# Nanobody mutations against a CHC2-type zinc finger protein

The target is a zinc finger CHC2-type domain-containing protein from Comamonadaceae, possibly a single domain of it. The binding site spans strands, their adjoining loops and nearby helices.

Target sequence: MGNFIKEQLPDPVSFYESVGLVLQPGKKWRTTRCEFHGSSDSMRVNSDSGAFVCMAGCGAKGGDVLAYHMASNGVGFVEAAKALGAYRDDGKPHQGSAKPSPVPARALLEVAALELTICTMVLADAMNGFINDGDFDRFREATGRVIYISEVANA

Starting nanobody: QVQLVESGGGLVQAGGSLKVSCAASGRTSSIFGMAWFRQAPGKEREFVSGIDFEGVTHYADSVKGRFTISRDNTKNTVSLQMDSLKPEDTAVYYCAALLDDFGYGLGGFGGYYWGQGTQVTVSS

This is the structural model for those sequences.
């Protein structure tokens, strides 16, 4: 269903506080605990966009509160969007949409281009025999993200 | 993408000091933060210290008060000043860069870009 309504996502500060995080004072980027590995002050969150990143190396990061909900609850895009009140389910079987996706195509392409760039770098290292387990894991995540972006674009 | 080159490793006696540095090149405008990790023989790679684009620092408990991470004015070079070194600090120290690749509407975990490492050996 292509009924995602980005403007219905909760305000980032309200969202992070609602999940129990205490945001230290700051302008745009504010520090809080990382619930993904349990560190007390390693997570940076963007109060405007909802982006998050763990600086202590657990790898948790995402571009908005939807991504955070997906990661913290282990759920997919549609389920997370519904949980956050940003998805309208009209009850129809999924068909092609007559209207554009609410997620801007350019934003999706920018993320896909980044992930494909990462894949190219890992492939180059693999051809030269320099790949390690971490590189392979990042490659698998990058390819999975590209596939997921395609699903979002078609929803 | 980003290339990371560590320097400054070496042999030092316990209680001594050493400074390691990491220079980033390539698409450095995409770097959100840089960090140091270390890996001792037979152990998992572990986080040591990190610094983000705003200068916010983080330290593993095992190095707090002894190690200081800093960034130069260009924000393409980070250094780790290591004081009061102990034999258990002996490891290969890896520079890492975390990119500003936050996905729109995506959840998950991302990785660091890694340097090749520099050996730090602390003799007892």
């Amino acid at each position: 269903m292509g009924n995602f309504i980005k403007e219905q996502l909760p305000d980032p500060v309200s969202f992070y506080e609602s999940v129990g995080l205490v945001l230290q004072p700051g302008k745009k980027w504010r520090t809080t605990r990382c619930e993904f590995h349990g560190s007390s002050d390693s997570m940076r969150v963007n109060s405007d966009s909802g982006a998050f990143v763990c600086m202590a190396g657990c790898g948790a990061k995402g571009g908005d509160v939807l991504a955070y909900h997906m990661a913290s609850n282990g759920v997919g895009f549609v389920e997370a969007a519904k949980a956050l009140g940003a998805y309208r389910d009209d009850g129809k079987p999924h068909q092609g949409s007559a209207k554009p996706s609410p997620v801007p195509a350019r934003a999706l392409l920018e993320v896909a281009a980044l992930e494909l760039t990462i894949c190219t770098m890992v492939l180059a290292d693999a051809m030269n025999g320099f790949i390690n387990d971490g590189d392979f894991d990042r490659f698998r995540e990058a390819t999975g993200r590209v596939i997921y972006i395609s699903e979002v674009a078609n929803a | 993408q980003v290339q990371l080159v560590e320097s400054g490793g070496g042999l030092v006696q316990a209680g001594g000091s050493l400074k390691v540095s990491c220079a980033a090149s390539g698409r450095t405008s995409s770097i959100f933060g840089m960090a140091w990790f270390r890996q001792a023989p037979g152990k998992e790679r572990e986080f040591v210290s990190g610094i983000d684009f705003e200068g916010v620092t983080h330290y593993a408990d095992s190095v707090k008060g002894r190690f200081t991470i800093s960034r130069d004015n260009t924000k393409n070079t980070v250094s780790l000043q290591m004081d009061s070194l102990k034999p258990e600090d002996t490891a290969v120290y890896y520079c890492a860069a975390l990119l500003d690749d936050f996905g729109y509407g995506l959840g998950g975990f991302g990785g660091y870009y890694w340097g090749q490492g520099t050996q730090v050996t602390v003799s007892s």

Residues are numbered sequentially along each chain, not by an antibody scheme. All structures and binding changes here are computed rather than measured.

At the start, binder F32 and F102 rest against target W29 and V53. Binder D52 and E54 form salt bridges with target R44, and binder D101 pairs with target K61. Each step is compared with the reference, the best design so far.

## Step 1: F102→N and G107→L

The variant brings no predicted gain or loss, and the reference stays. In CDR3, N102 gives up the phenylalanine's contacts with target W29, A51, V53 and K61, while L107 reaches target V111. The pose shifts and polar links to target K61 break, but binder F109 moves onto target W29 and V53, which may compensate.

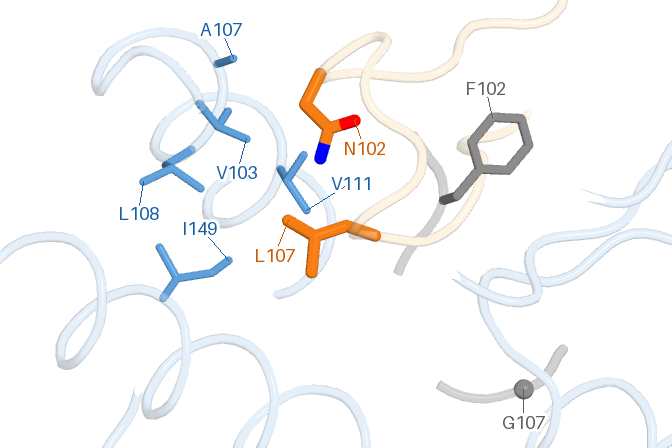
F102→N and G107→L near target V111 and I149, with the old binder overlaid on the new pose, old side chains gray, new ones orange and target residues blue. Throughout, dashed lines are the polar contacts of just the one model drawn; the text goes by what most predictions agree on, which may be fewer bonds.

## Step 2: G107→W

The predicted binding verdict on G107→W is an improvement, and it enters the reference. Glycine only grazes target A67, whereas tryptophan lies against target A67 and A71 and makes a backbone hydrogen bond to R145. The large ring probably helps by covering the exposed surface around these small helical alanines.

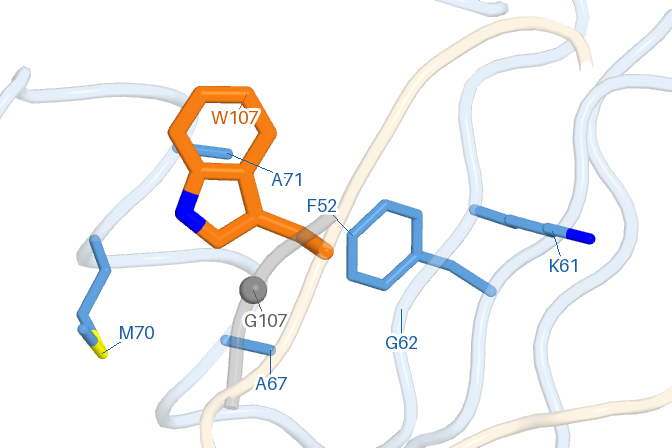
G107→W beside target A67, M70 and A71.

## Step 3: Y113→P

With Y113→P, predicted affinity falls, so tyrosine stays. This CDR3 tyrosine touches target N132 and hydrogen-bonds to D135, while proline holds no stable contact. The pose shifts, and binder F53 and F102 leave target W29. Proline's constrained backbone may also distort the base of the loop.

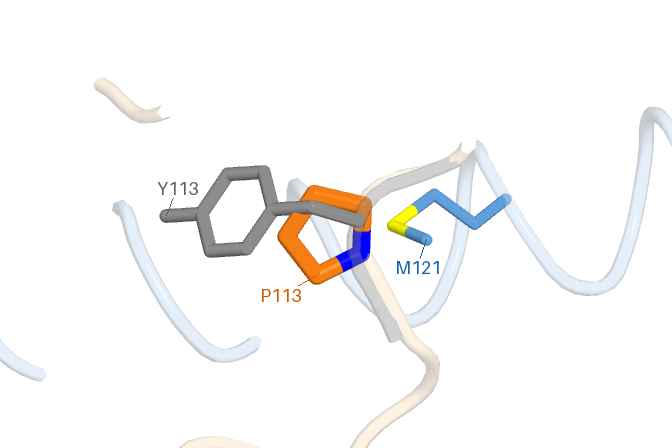
Y113→P with target M121, the old binder overlaid on the new pose.

## Step 4: L106→Y and F109→N

For this variant, the modelled interface binds about the same, and neither mutation is kept. Binder Y106 loses leucine's backbone bond to target G63 and its packing with V111, E115 and R145. Binder N109 trades packing against target F36, C58 and A60 for a backbone bond to G59, which may offset some of the loss.

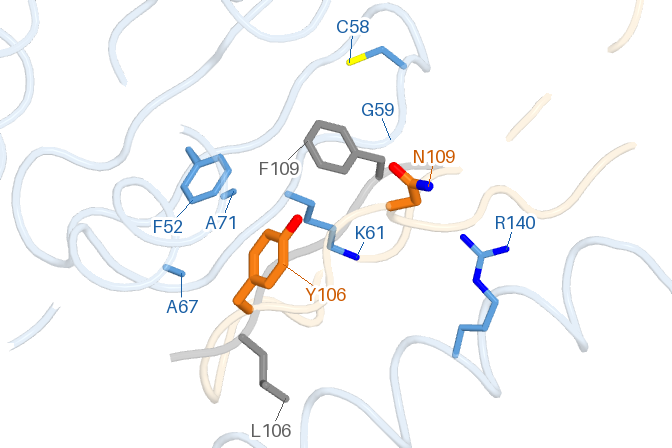
L106→Y and F109→N with target C58, G59, K61 and A67.

## Step 5: L98→F and G105→Y

Predicted affinity is lower than the reference's, and the pair is discarded. Binder F98 sits more fully on target V53 and M55 than leucine does. Binder Y105 leans on target D64 but loses glycine's backbone hydrogen bond to it, and the pose shifts. Either added ring could be displacing CDR3.

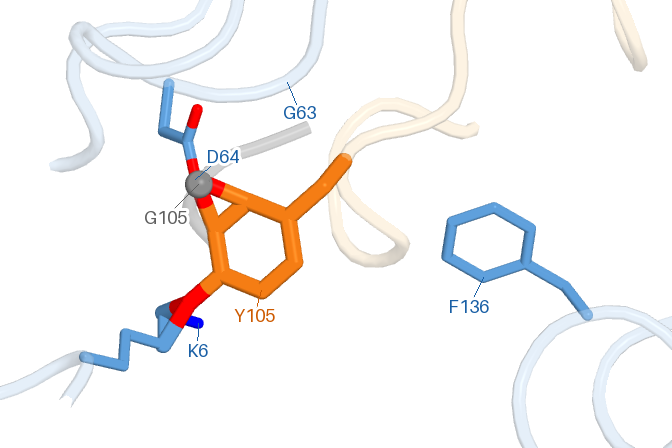
G105→Y near target K6, G63 and D64, the old binder overlaid on the new pose.

## Step 6: G105→R and F109→M

This variant is one to drop, as it is predicted to bind worse. Binder M109 retains contact with target F36 and A60, but R105 loses the bond to target D64, and binder Y104 leaves target K6. Both replacements of G105 break the same bond, suggesting that glycine suits this spot, though neither is tested alone.

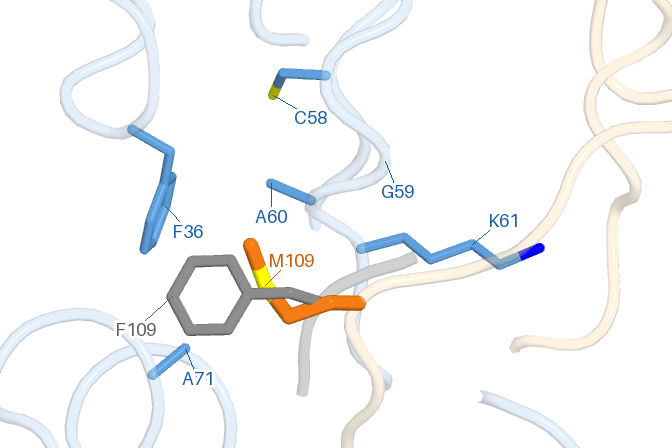
F109→M among target F36, C58 and A60.

## Step 7: L98→R and F109→L

The computed verdict is much worse binding, and the reference stands. The variant cannot be placed reliably, so contacts cannot explain the result. In the reference, binder L98 lies near target V53, M55 and K61, a partly nonpolar, partly positive setting that may disfavor arginine.

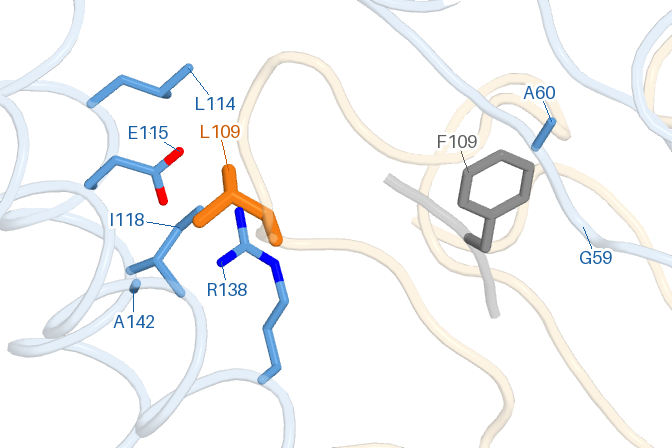
F109→L near target G59 and A60, the variant overlaid on the earlier pose.

## Step 8: H58→F and G108→S

With these mutations, predicted affinity rises, and both are carried forward. In CDR2, F58 gives up histidine's hydrogen bond to the target D41 backbone but spreads across target D41, S42, R44 and M55. Binder S108 loses glycine's backbone bond to target K61 in this model. The broader packing of F58 is a plausible cause, but the two effects are not separated.

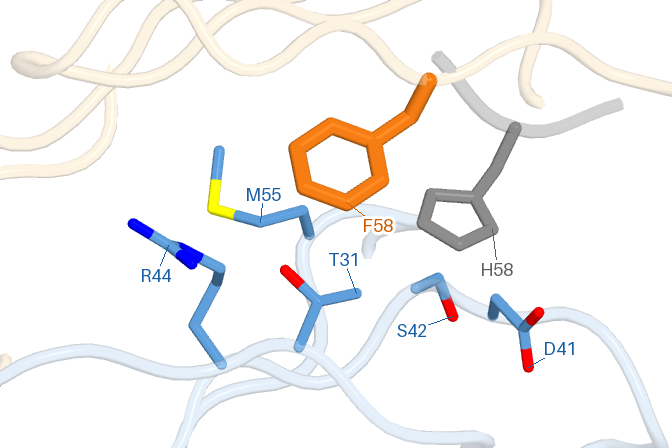
H58→F against target D41, S42, R44 and M55.

## Step 9: I51→L

For I51→L, the interface is predicted to bind worse, so isoleucine remains. Either side chain at this CDR2 position only brushes target M55, yet the pose shifts. The contacts do not explain the loss.

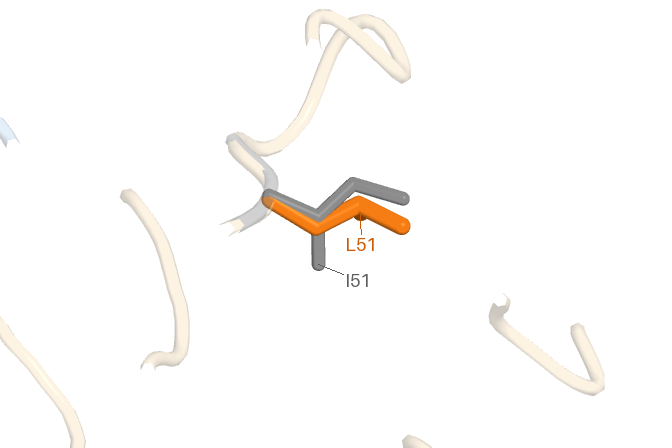
I51→L, the old binder overlaid on the new pose, with no target residue close enough to draw.

## Step 10: F32→L

Predicted affinity is far lower than the reference's, and F32 stays. This CDR1 ring covers target W29, R44, V53 and M55, whereas leucine finds no lasting contact and the binder moves. Hydrophobicity alone seems insufficient here: the patch probably needs the reach and flat face of an aromatic ring.

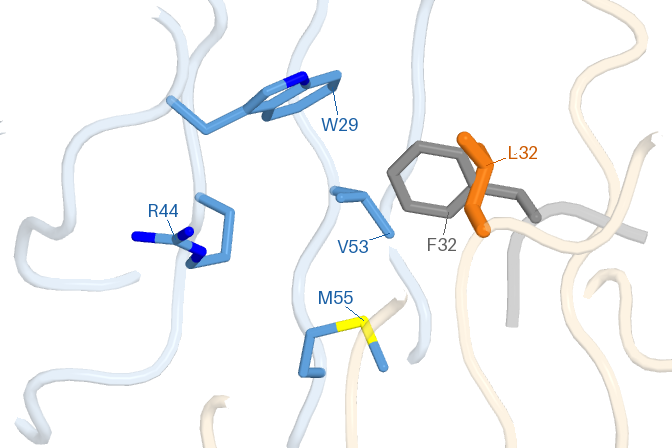
F32→L with target W29, R44, V53 and M55.

## Step 11: F109→K and G111→Y

The variant shows neither gain nor loss in predicted binding and is set aside. Binder F109, modelled here on target W29, F52, V53 and K61, loses that packing as lysine. Binder Y111 adds contact with target M55 and G57, including a hydrogen bond to the M55 backbone. These changes may cancel.

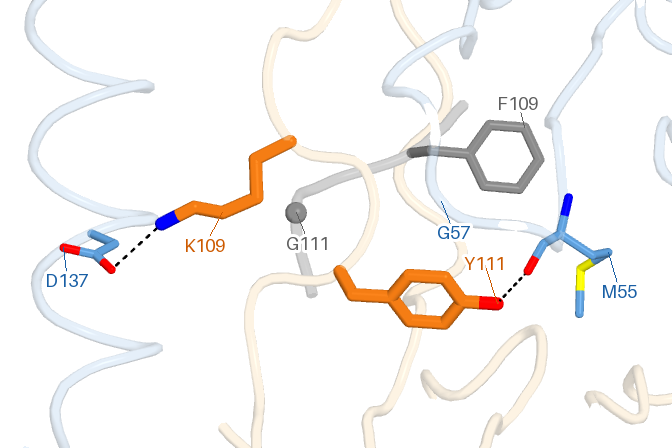
F109→K and G111→Y with target M55, G57 and D137, the old binder overlaid on the new pose.

## Step 12: G33→Y and D101→E

The verdict is a large drop in predicted binding, and both are rejected. In CDR1, Y33 gains packing and a hydrogen bond at target M55. Binder E101 loses aspartate's salt bridge, here with target R138. The pose shifts, perhaps because tyrosine crowds the neighboring F32 or because the longer glutamate misplaces its charge.

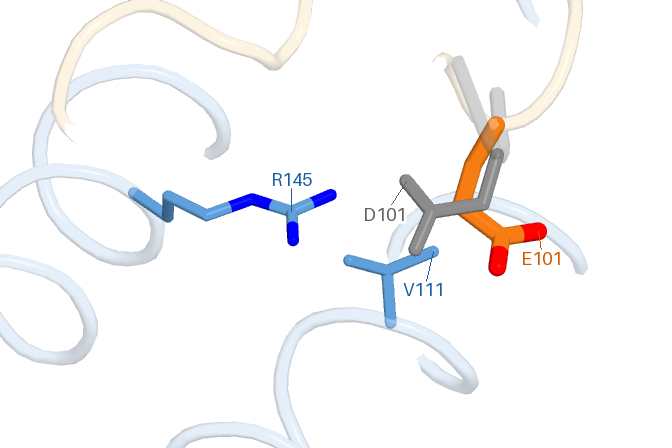
D101→E near target V111 and R145, the old binder overlaid on the new pose.

## Step 13: W107→G and S108→G

When both starting glycines return, predicted affinity falls, so the reference holds. Binder G108 regains its backbone bond to target K61, but G107 loses the tryptophan's packing, here against target R145, Y148 and I149. This agrees with step 2 on the value of W107, although its partners vary between models.

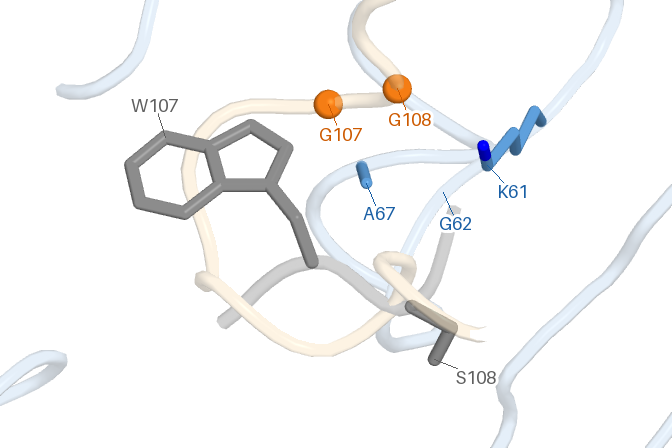
W107→G and S108→G with target K61, G62 and A67, the old binder overlaid on the new pose.

## Step 14: F58→H and F102→Y

For this variant, the modelled interface binds far worse, and neither mutation stays. Binder H58 recovers its bond to target D41 but leaves R44. Binder F102 only skims target L114 in this comparison, while Y102 engages target V111 and E115 in a shifted pose. The new hydroxyl may favor a poorer arrangement, but its effect is not isolated.

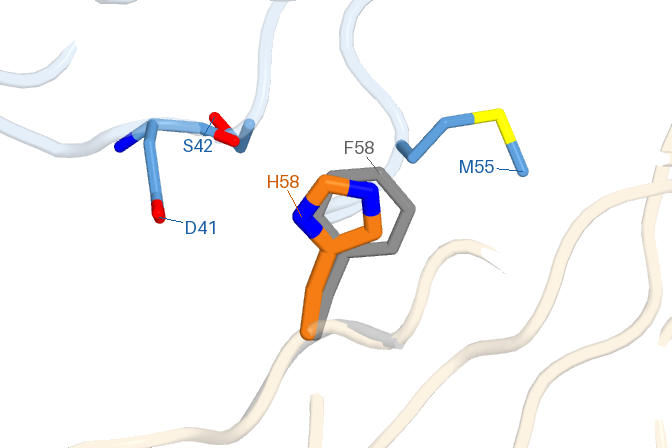
F58→H beside target D41, S42 and M55, the old binder overlaid on the new pose.

## Step 15: G103→P and Y104→E

Predicted affinity is higher than the reference's, and both are kept. Binder Y104 hardly meets target V111, whereas E104 forms a salt bridge with target K6. Binder P103 makes little contact but may stiffen CDR3, where D101 gains a backbone hydrogen bond to target K61. Either mutation could account for the gain.

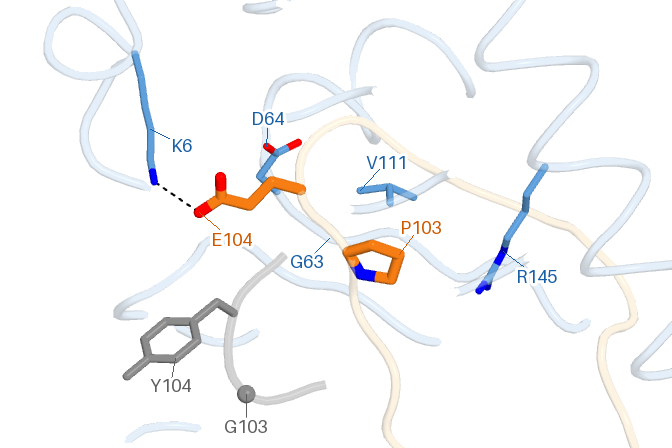
G103→P and Y104→E near target K6, G63 and D64, the old binder overlaid on the new pose.

## The resulting design

The best design carries H58→F, G103→P, Y104→E, G107→W and G108→S. It is predicted to bind far better than the start, with a confidently modelled interface.

Final sequence: QVQLVESGGGLVQAGGSLKVSCAASGRTSSIFGMAWFRQAPGKEREFVSGIDFEGVTFYADSVKGRFTISRDNTKNTVSLQMDSLKPEDTAVYYCAALLDDFPEGLWSFGGYYWGQGTQVTVSS

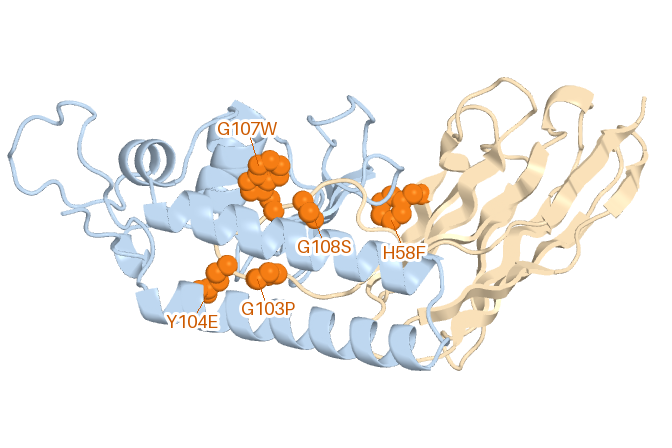
The final complex, with the target pale blue, the binder pale orange and side chains that differ from the start as orange spheres.

## What this target wants

The predictions favor aromatic side chains at several binder positions. The clearest evidence is for F32 over target W29, V53 and M55, and for W107, which ends up on target A67, M70 and A71. Binder F58, beside target R44 and M55, is supported only by paired mutations.

Acidic binder residues complement the site's positive charges: D52 and E54 meet target R44, D101 meets target K61, and E104 meets target K6. CDR3 also makes backbone hydrogen bonds along the target loop from C58 to D64, apparently helped by glycine at binder position 105. Binder position 109 appears more tolerant, accepting asparagine or lysine in paired changes.

The predictions disfavor leucine at binder positions 32 and 51 and proline at 113. With less certainty, they also argue against added bulk at 33, 98 and 105. New contacts alone are a poor guide, since no variant that shifts the pose improves predicted binding.